# Changing a minibinder against PITH domain-containing protein GA19395

The target is PITH domain-containing protein GA19395 from Drosophila pseudoobscura pseudoobscura.

Target sequence: MPHGHSHDHGGCGHEATDVDHALEMGIEYSLYTKIDAENLECLNEETEGSGKTVFKPYESRQDMSKFVQSDADEELLFNIPFTGNIKLKGIIICGANDDSHPNKVKIFKNRPKMTFDDAKVKVDQEFELTRDPRGEIEYSPKVVNFSSVHHLTLYFPSNFGDDKTRIYYIGLRGEFSEAHYHGVTICNYEARANAADHKDKVFDGVGRAIQ

Starting binder: GLEAFVRKYKAYTLDAAERRLERLIRKLEEKREEQGSLTPEQQRHLDAAIEMLAEVRALKEEERRSQ

Predicted complex (target, then binder):
Amino acid sequence: MPHGHSHDHGGCGHEATDVDHALEMGIEYSLYTKIDAENLECLNEETEGSGKTVFKPYESRQDMSKFVQSDADEELLFNIPFTGNIKLKGIIICGANDDSHPNKVKIFKNRPKMTFDDAKVKVDQEFELTRDPRGEIEYSPKVVNFSSVHHLTLYFPSNFGDDKTRIYYIGLRGEFSEAHYHGVTICNYEARANAADHKDKVFDGVGRAIQ
Amino acid sequence: GLEAFVRKYKAYTLDAAERRLERLIRKLEEKREEQGSLTPEQQRHLDAAIEMLAEVRALKEEERRSQ
């Protein structure tokens, strides 16, 4: 029995044309315009600001002038805040057409300002990635677990064998609502009190040494 | 330098910076064993990481003495 009765990306078969056609209404499901880009973070990016440039229209996924490359090692971590609430339905990862393509992604929801050390905690979803420089494969997180997301962390711990990881496009697909998530006054205070945020800016005596 | 490294990795505690630098050094030394030598870029990263690790450890010792 084929999984993906509608030719959506059920893990086998990835006819690019069929996937594109089944996802073409995805222009209205594309989430990149809903990212709070000013507060997006990409850890270990070689060029400051390059990590946010990979969140672009699907049609621009092969724009080789917009990419992020890791700096000293292969790891990249994105902290992606949204301007409202999302239901995440799909992820597309276009890496370079070589061994610098990421081979795994670990996904955390609603944990803002994660660091690489924080990424050791229980992951909410992970995928083994195949090489997909043309963006023909969409990974489907478990919808019940990603139906109420205001922050998404994507951690890329490894690649296919290069000392650096290079990504050209990250496609986030799903539904967006402003559903008075802007109980913002309340959410802002809760976000600051979240356990995930409790320790940021608390320096063990080093804070005074920040020169 | 270390300030840029701290921002790039969000390694805002001395312990976090130390762990990240030690990891980077280990990775580069392993790469040297695999390749027989490092590229100039890899060597620059290794040299910078060693220097920054020494700086972090000096700061930790300074903090310990001031308690």

All structures and outcomes here are computed predictions, and none has been confirmed by experiment.

## Trial 1: His45Ala

Q: His45, in the binder's third helix, rests against target Asp71 and Ala72. What happens when it becomes alanine?

A: The design is predicted to bind far more weakly, so the starting binder remains the template, the best design so far. Ala45 makes no lasting contact, the binder shifts, and its Lys27 loses target Asp73. The histidine ring probably helps seat the binder against this loop.

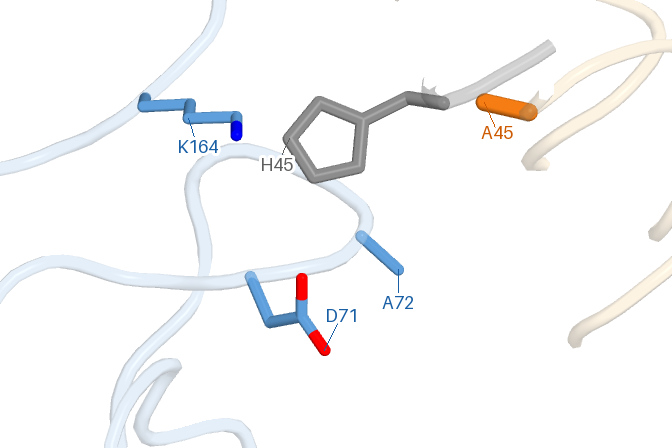
His45Ala with target Asp71, Ala72 and Lys164, showing the old side chain in gray, the new one in orange and target residues in blue. Each close-up shows one of several predicted models, with close polar atoms joined by dashes; the text goes by what most predictions agree on, which may be fewer bonds.

## Trial 2: Lys31Phe

Q: Lys31, in the binder's second helix, only grazes target Asp163. How does phenylalanine fare there?

A: It brings a predicted loss and is dropped. The ring lies against Asp163, but the binder moves and its Lys27 loses salt bridges to target Asp73 and Glu75. This acidic region likely suits a positive charge better than a nonpolar ring.

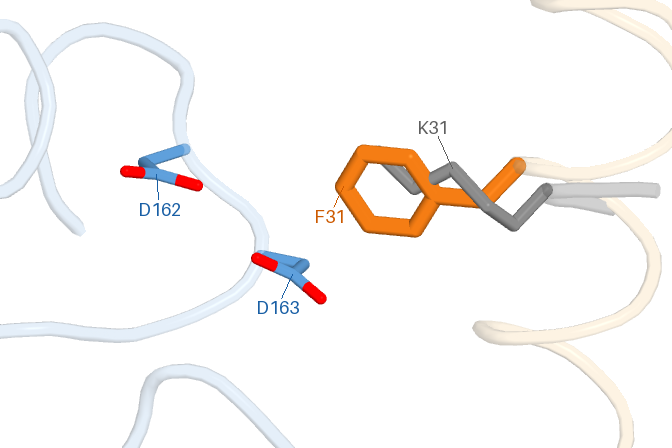
Lys31Phe with target Asp162 and Asp163.

## Trial 3: Gln42Asn

Q: Gln42, in the binder's third helix, hydrogen-bonds to target Asp163. What does shortening it to asparagine do?

A: The design is predicted to bind more tightly and becomes the template. Asn42 keeps the hydrogen bond, so the contacts do not explain the gain. Perhaps the shorter amide fits the gap better.

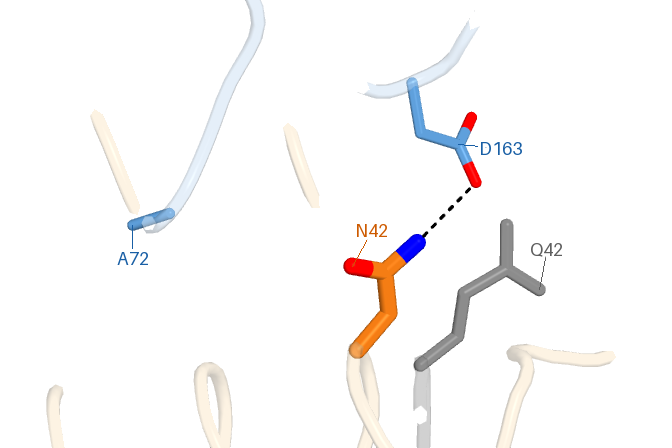
Gln42Asn with target Ala72 and Asp163.

## Trial 4: Lys8Arg and Tyr9Phe

Q: In the binder's first helix, Lys8 packs against target Asn44 and Asp71, hydrogen-bonds to the backbone of Asn44 and Glu45, and forms a salt bridge with Asp71. Neighboring Tyr9 touches target Asn44 and Phe116 and hydrogen-bonds to Asn44. What if they become arginine and phenylalanine?

A: The pair is predicted to destabilize the complex and is not kept. In a shifted pose, Arg8 retains the salt bridge and bonds to the backbone of target Glu45 and Glu46, while Phe9 keeps its packing. Neither hydrogen-bonds to Asn44, which may explain the loss, though neither change can be blamed alone.

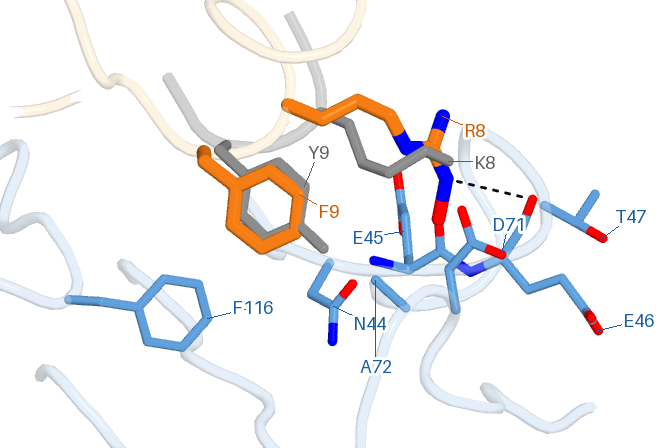
Lys8Arg and Tyr9Phe with target residues including Asn44, Glu45, Glu46, Asp71 and Phe116.

## Trial 5: Lys10Ile

Q: Lys10, in the loop after the binder's first helix, lies against target Glu41 and Leu43. How does isoleucine compare?

A: The predicted loss is large, and the template stands. The binder cannot be placed reliably, so contacts offer no explanation. One possibility is that a side chain branching next to the backbone strains this loop.

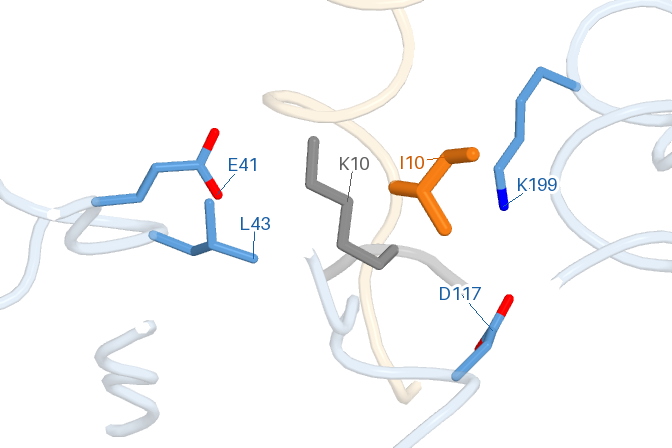
Lys10Ile with target Glu41, Leu43, Asp117 and Lys199.

## Trial 6: Lys8Ile and Tyr9Phe

Q: Binder Lys8 engages target Asn44, Glu45 and Asp71, while binder Tyr9 meets Asn44 and Phe116. What follows from changing them to isoleucine and phenylalanine?

A: This design is predicted to bind much more weakly and is discarded. No dependable pose emerges. It differs from trial 4 only at position 8, which suggests that a long, positive side chain matters there, plausibly for reaching Asp71.

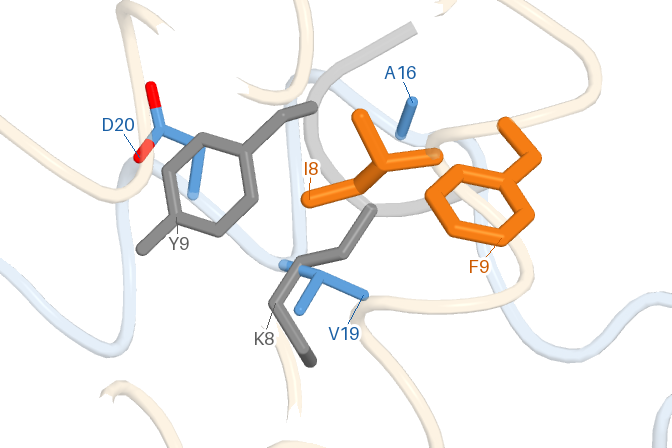
Lys8Ile and Tyr9Phe with target Ala16, Val19 and Asp20, the old binder overlaid on the new pose.

## Trial 7: Arg23Glu

Q: Arg23, in the binder's second helix, forms a salt bridge with target Glu75. What does reversing its charge with glutamate do?

A: The change is predicted to stabilize the complex and joins the template. Glu23 now sits near the similarly charged Glu75, normally an unfavorable arrangement, so the local contact does not account for the result. Binder His45 gains a hydrogen bond to the backbone of target Asp71, hinting at an indirect benefit.

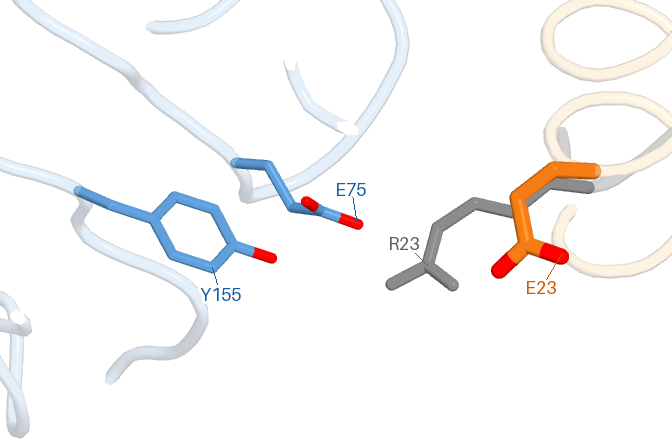
Arg23Glu with target Glu75 and Tyr155.

## Trial 8: Val6Ala and Leu28Phe

Q: Val6, in the binder's first helix, has no persistent target contact, and Leu28, in its second, just brushes target Ala72. What if they become alanine and phenylalanine?

A: There is a slight predicted gain, and both changes enter the template. Ala6 makes no regular contact, while Phe28 settles against Ala72. The larger ring may fill space there, but the two changes are not tested separately.

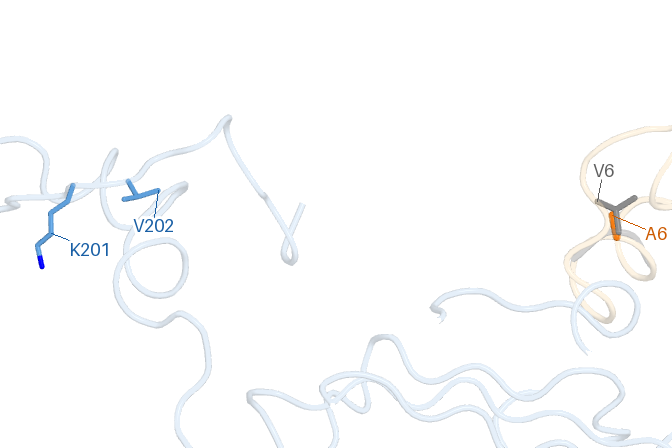
Val6Ala with target Lys201 and Val202.

## Trial 9: Glu30Ala

Q: Glu30, in the binder's second helix, does not consistently touch the target. What is the effect of alanine?

A: Predicted binding is about the same, and the template keeps Glu30. Ala30 also stays out of the interface, which probably explains the tolerance. Binder Glu3 picks up contacts with target Phe203, Gly205 and Gly207 without evident benefit.

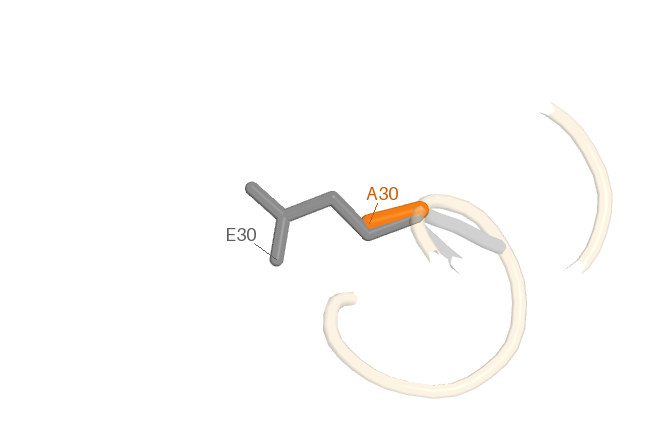
Glu30Ala, with the old binder overlaid on the new pose and no target residue near enough to draw.

## Trial 10: Lys10Ala

Q: Binder Lys10 leans on target Glu41 and Leu43. What happens when it is trimmed to alanine?

A: The complex is predicted to be about as stable as before, so the template is unchanged. Ala10 keeps Leu43 and gives up Glu41. Lysine thus seems dispensable, and the predicted loss with isoleucine, on an earlier template, more likely reflects shape than missing charge.

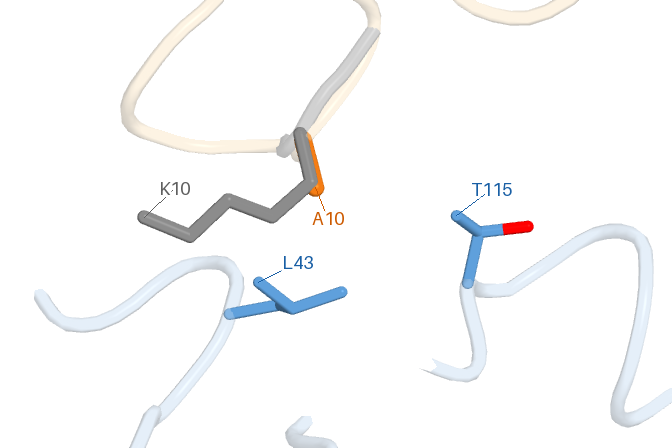
Lys10Ala with target Leu43 and Thr115, the old binder overlaid on the new pose.

## Trial 11: Arg20Tyr

Q: Arg20, in the binder's second helix, rests on target Phe116. How does tyrosine do in its place?

A: It is predicted to destabilize the complex greatly and is dropped. The pose is too uncertain to read contacts from. A rigid ring may fit poorly where flexible, positive arginine lies between Phe116 and nearby acidic target residues.

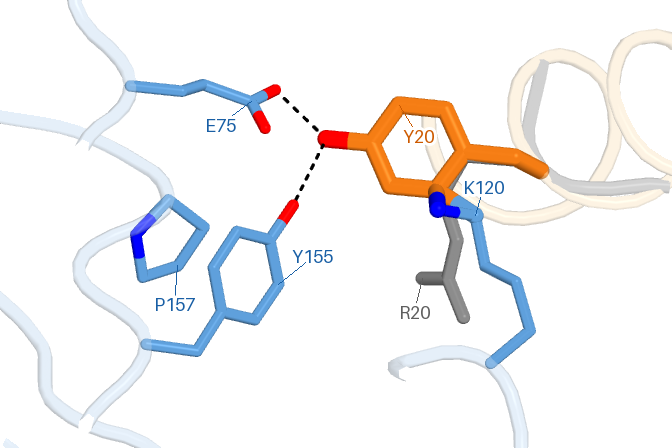
Arg20Tyr with target Glu75, Lys120, Tyr155 and Pro157, the old binder overlaid on the new pose.

## Trial 12: Phe28Trp and Glu41Gln

Q: Binder Phe28 touches target Ala72. The binder's own Glu41, in its third helix, forms a salt bridge with target Lys164 and lies near target Glu46. What if Phe28 becomes tryptophan and Glu41 glutamine?

A: A large predicted loss rules out the pair. Trp28 still touches Ala72 and adds a hydrogen bond to its backbone, but Gln41 only skims Glu46 and Lys164, and binder His45 loses Ala72. The missing salt bridge, crowding by tryptophan, or both could be responsible.

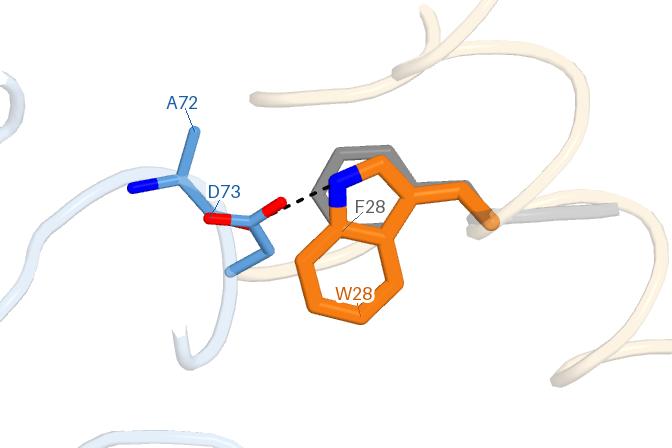
Phe28Trp with target Ala72 and Asp73, the old binder overlaid on the new pose.

## Trial 13: Lys8Thr

Q: Binder Lys8 bonds to the backbone of target Asn44 and Glu45 and pairs with Asp71. What does threonine do here?

A: The design is predicted to bind far more weakly, so Lys8 stays. The binder shifts, and Thr8 keeps the packing and backbone bond with Asn44 but loses Glu45 and Asp71. The reach and charge of lysine appear to be what threonine lacks.

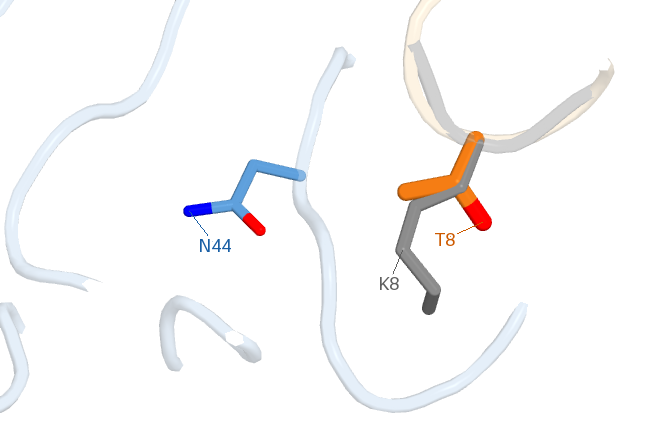
Lys8Thr with target Asn44, the old binder overlaid on the new pose.

## Trial 14: Arg20Tyr and Lys31Arg

Q: In the template, binder Arg20 meets target Phe116, and binder Lys31 now packs against target Asp163 and forms a salt bridge with it. What if they become tyrosine and arginine?

A: The result is a predicted loss, and neither change is kept. Tyr20 touches Phe116 and Arg31 pairs with target Glu74 and Asp163, but the binder moves and its Lys8 loses target Asn44 and Glu45. That displacement may outweigh the added salt bridge. The loss is smaller than with Arg20Tyr alone, so Arg31 may partly compensate.

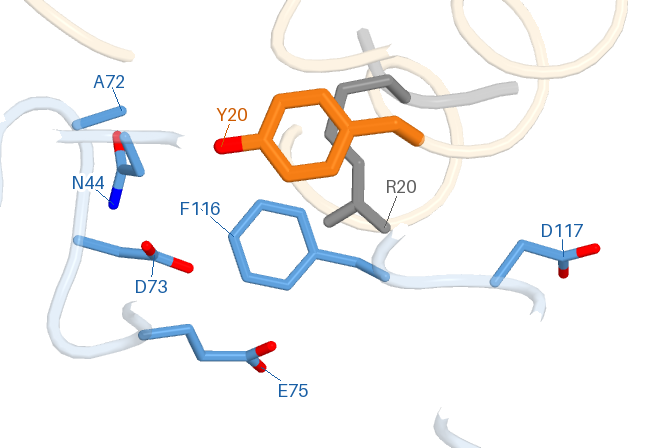
Arg20Tyr with target residues including Asp73, Glu75, Phe116 and Asp117.

## Trial 15: Lys10Ala and Glu62Ala

Q: Binder Lys10 contacts target Glu41 and Leu43, while Glu62, in the binder's third helix, has no regular target partner. What if both become alanine?

A: Predicted binding hardly changes, and the template is retained. The pose shifts, with Ala10 lightly touching target Leu43 and Thr115 and Ala62 still unengaged. Neither original side chain seems essential.

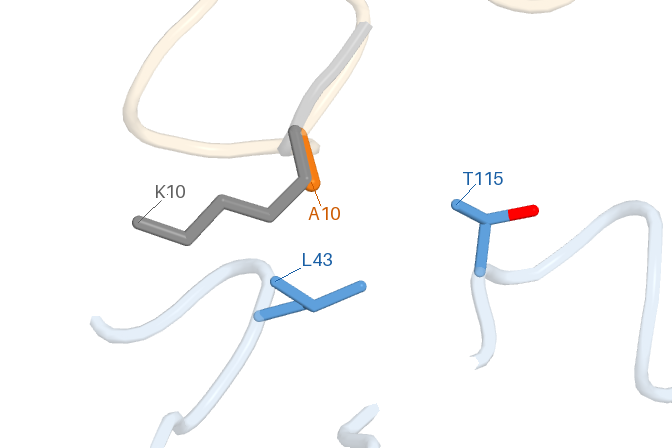
Lys10Ala with target Leu43 and Thr115, the old binder superimposed on the new pose.

## The final design and what the target wants

The best design carries Val6Ala, Arg23Glu, Leu28Phe and Gln42Asn. It is predicted to bind far more tightly than the starting binder, with a confidently modelled interface.

Final binder: GLEAFARKYKAYTLDAAERRLEELIRKFEEKREEQGSLTPENQRHLDAAIEMLAEVRALKEEERRSQ

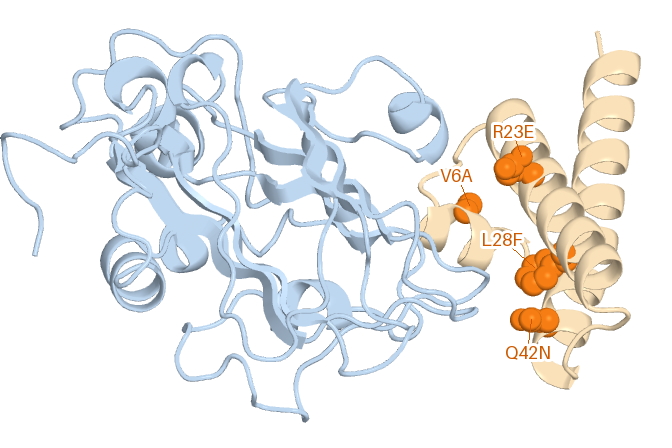
The whole final complex, with the target pale blue, the binder pale orange and side chains that differ from the start as orange spheres.

The predictions favor keeping binder Lys8 to reach target Asn44, Glu45 and Asp71, binder His45 to cover target Asp71 and Ala72, and binder Arg20 against target Phe116. Binder Tyr9, bonding to target Asn44, and binder Glu41, pairing with target Lys164, also look worth keeping, though each is changed only alongside another residue.

Near target Asp163, the predictions favor a positive side chain at binder position 31 and a short amide at 42. Phenylalanine at 28 may help a little, and glutamate is preferred to arginine at 23 for unclear reasons. Binder Lys27 pairs with target Asp73, Glu74 and Glu75, and binder Arg19 with target Asp117, but neither is tested.

The predictions argue against short, uncharged side chains at binder position 8, isoleucine at 10, tyrosine at 20, phenylalanine at 31, alanine at 45, and Trp28 combined with Gln41. Alanine appears tolerated at 10, 30 and 62, with no predicted gain.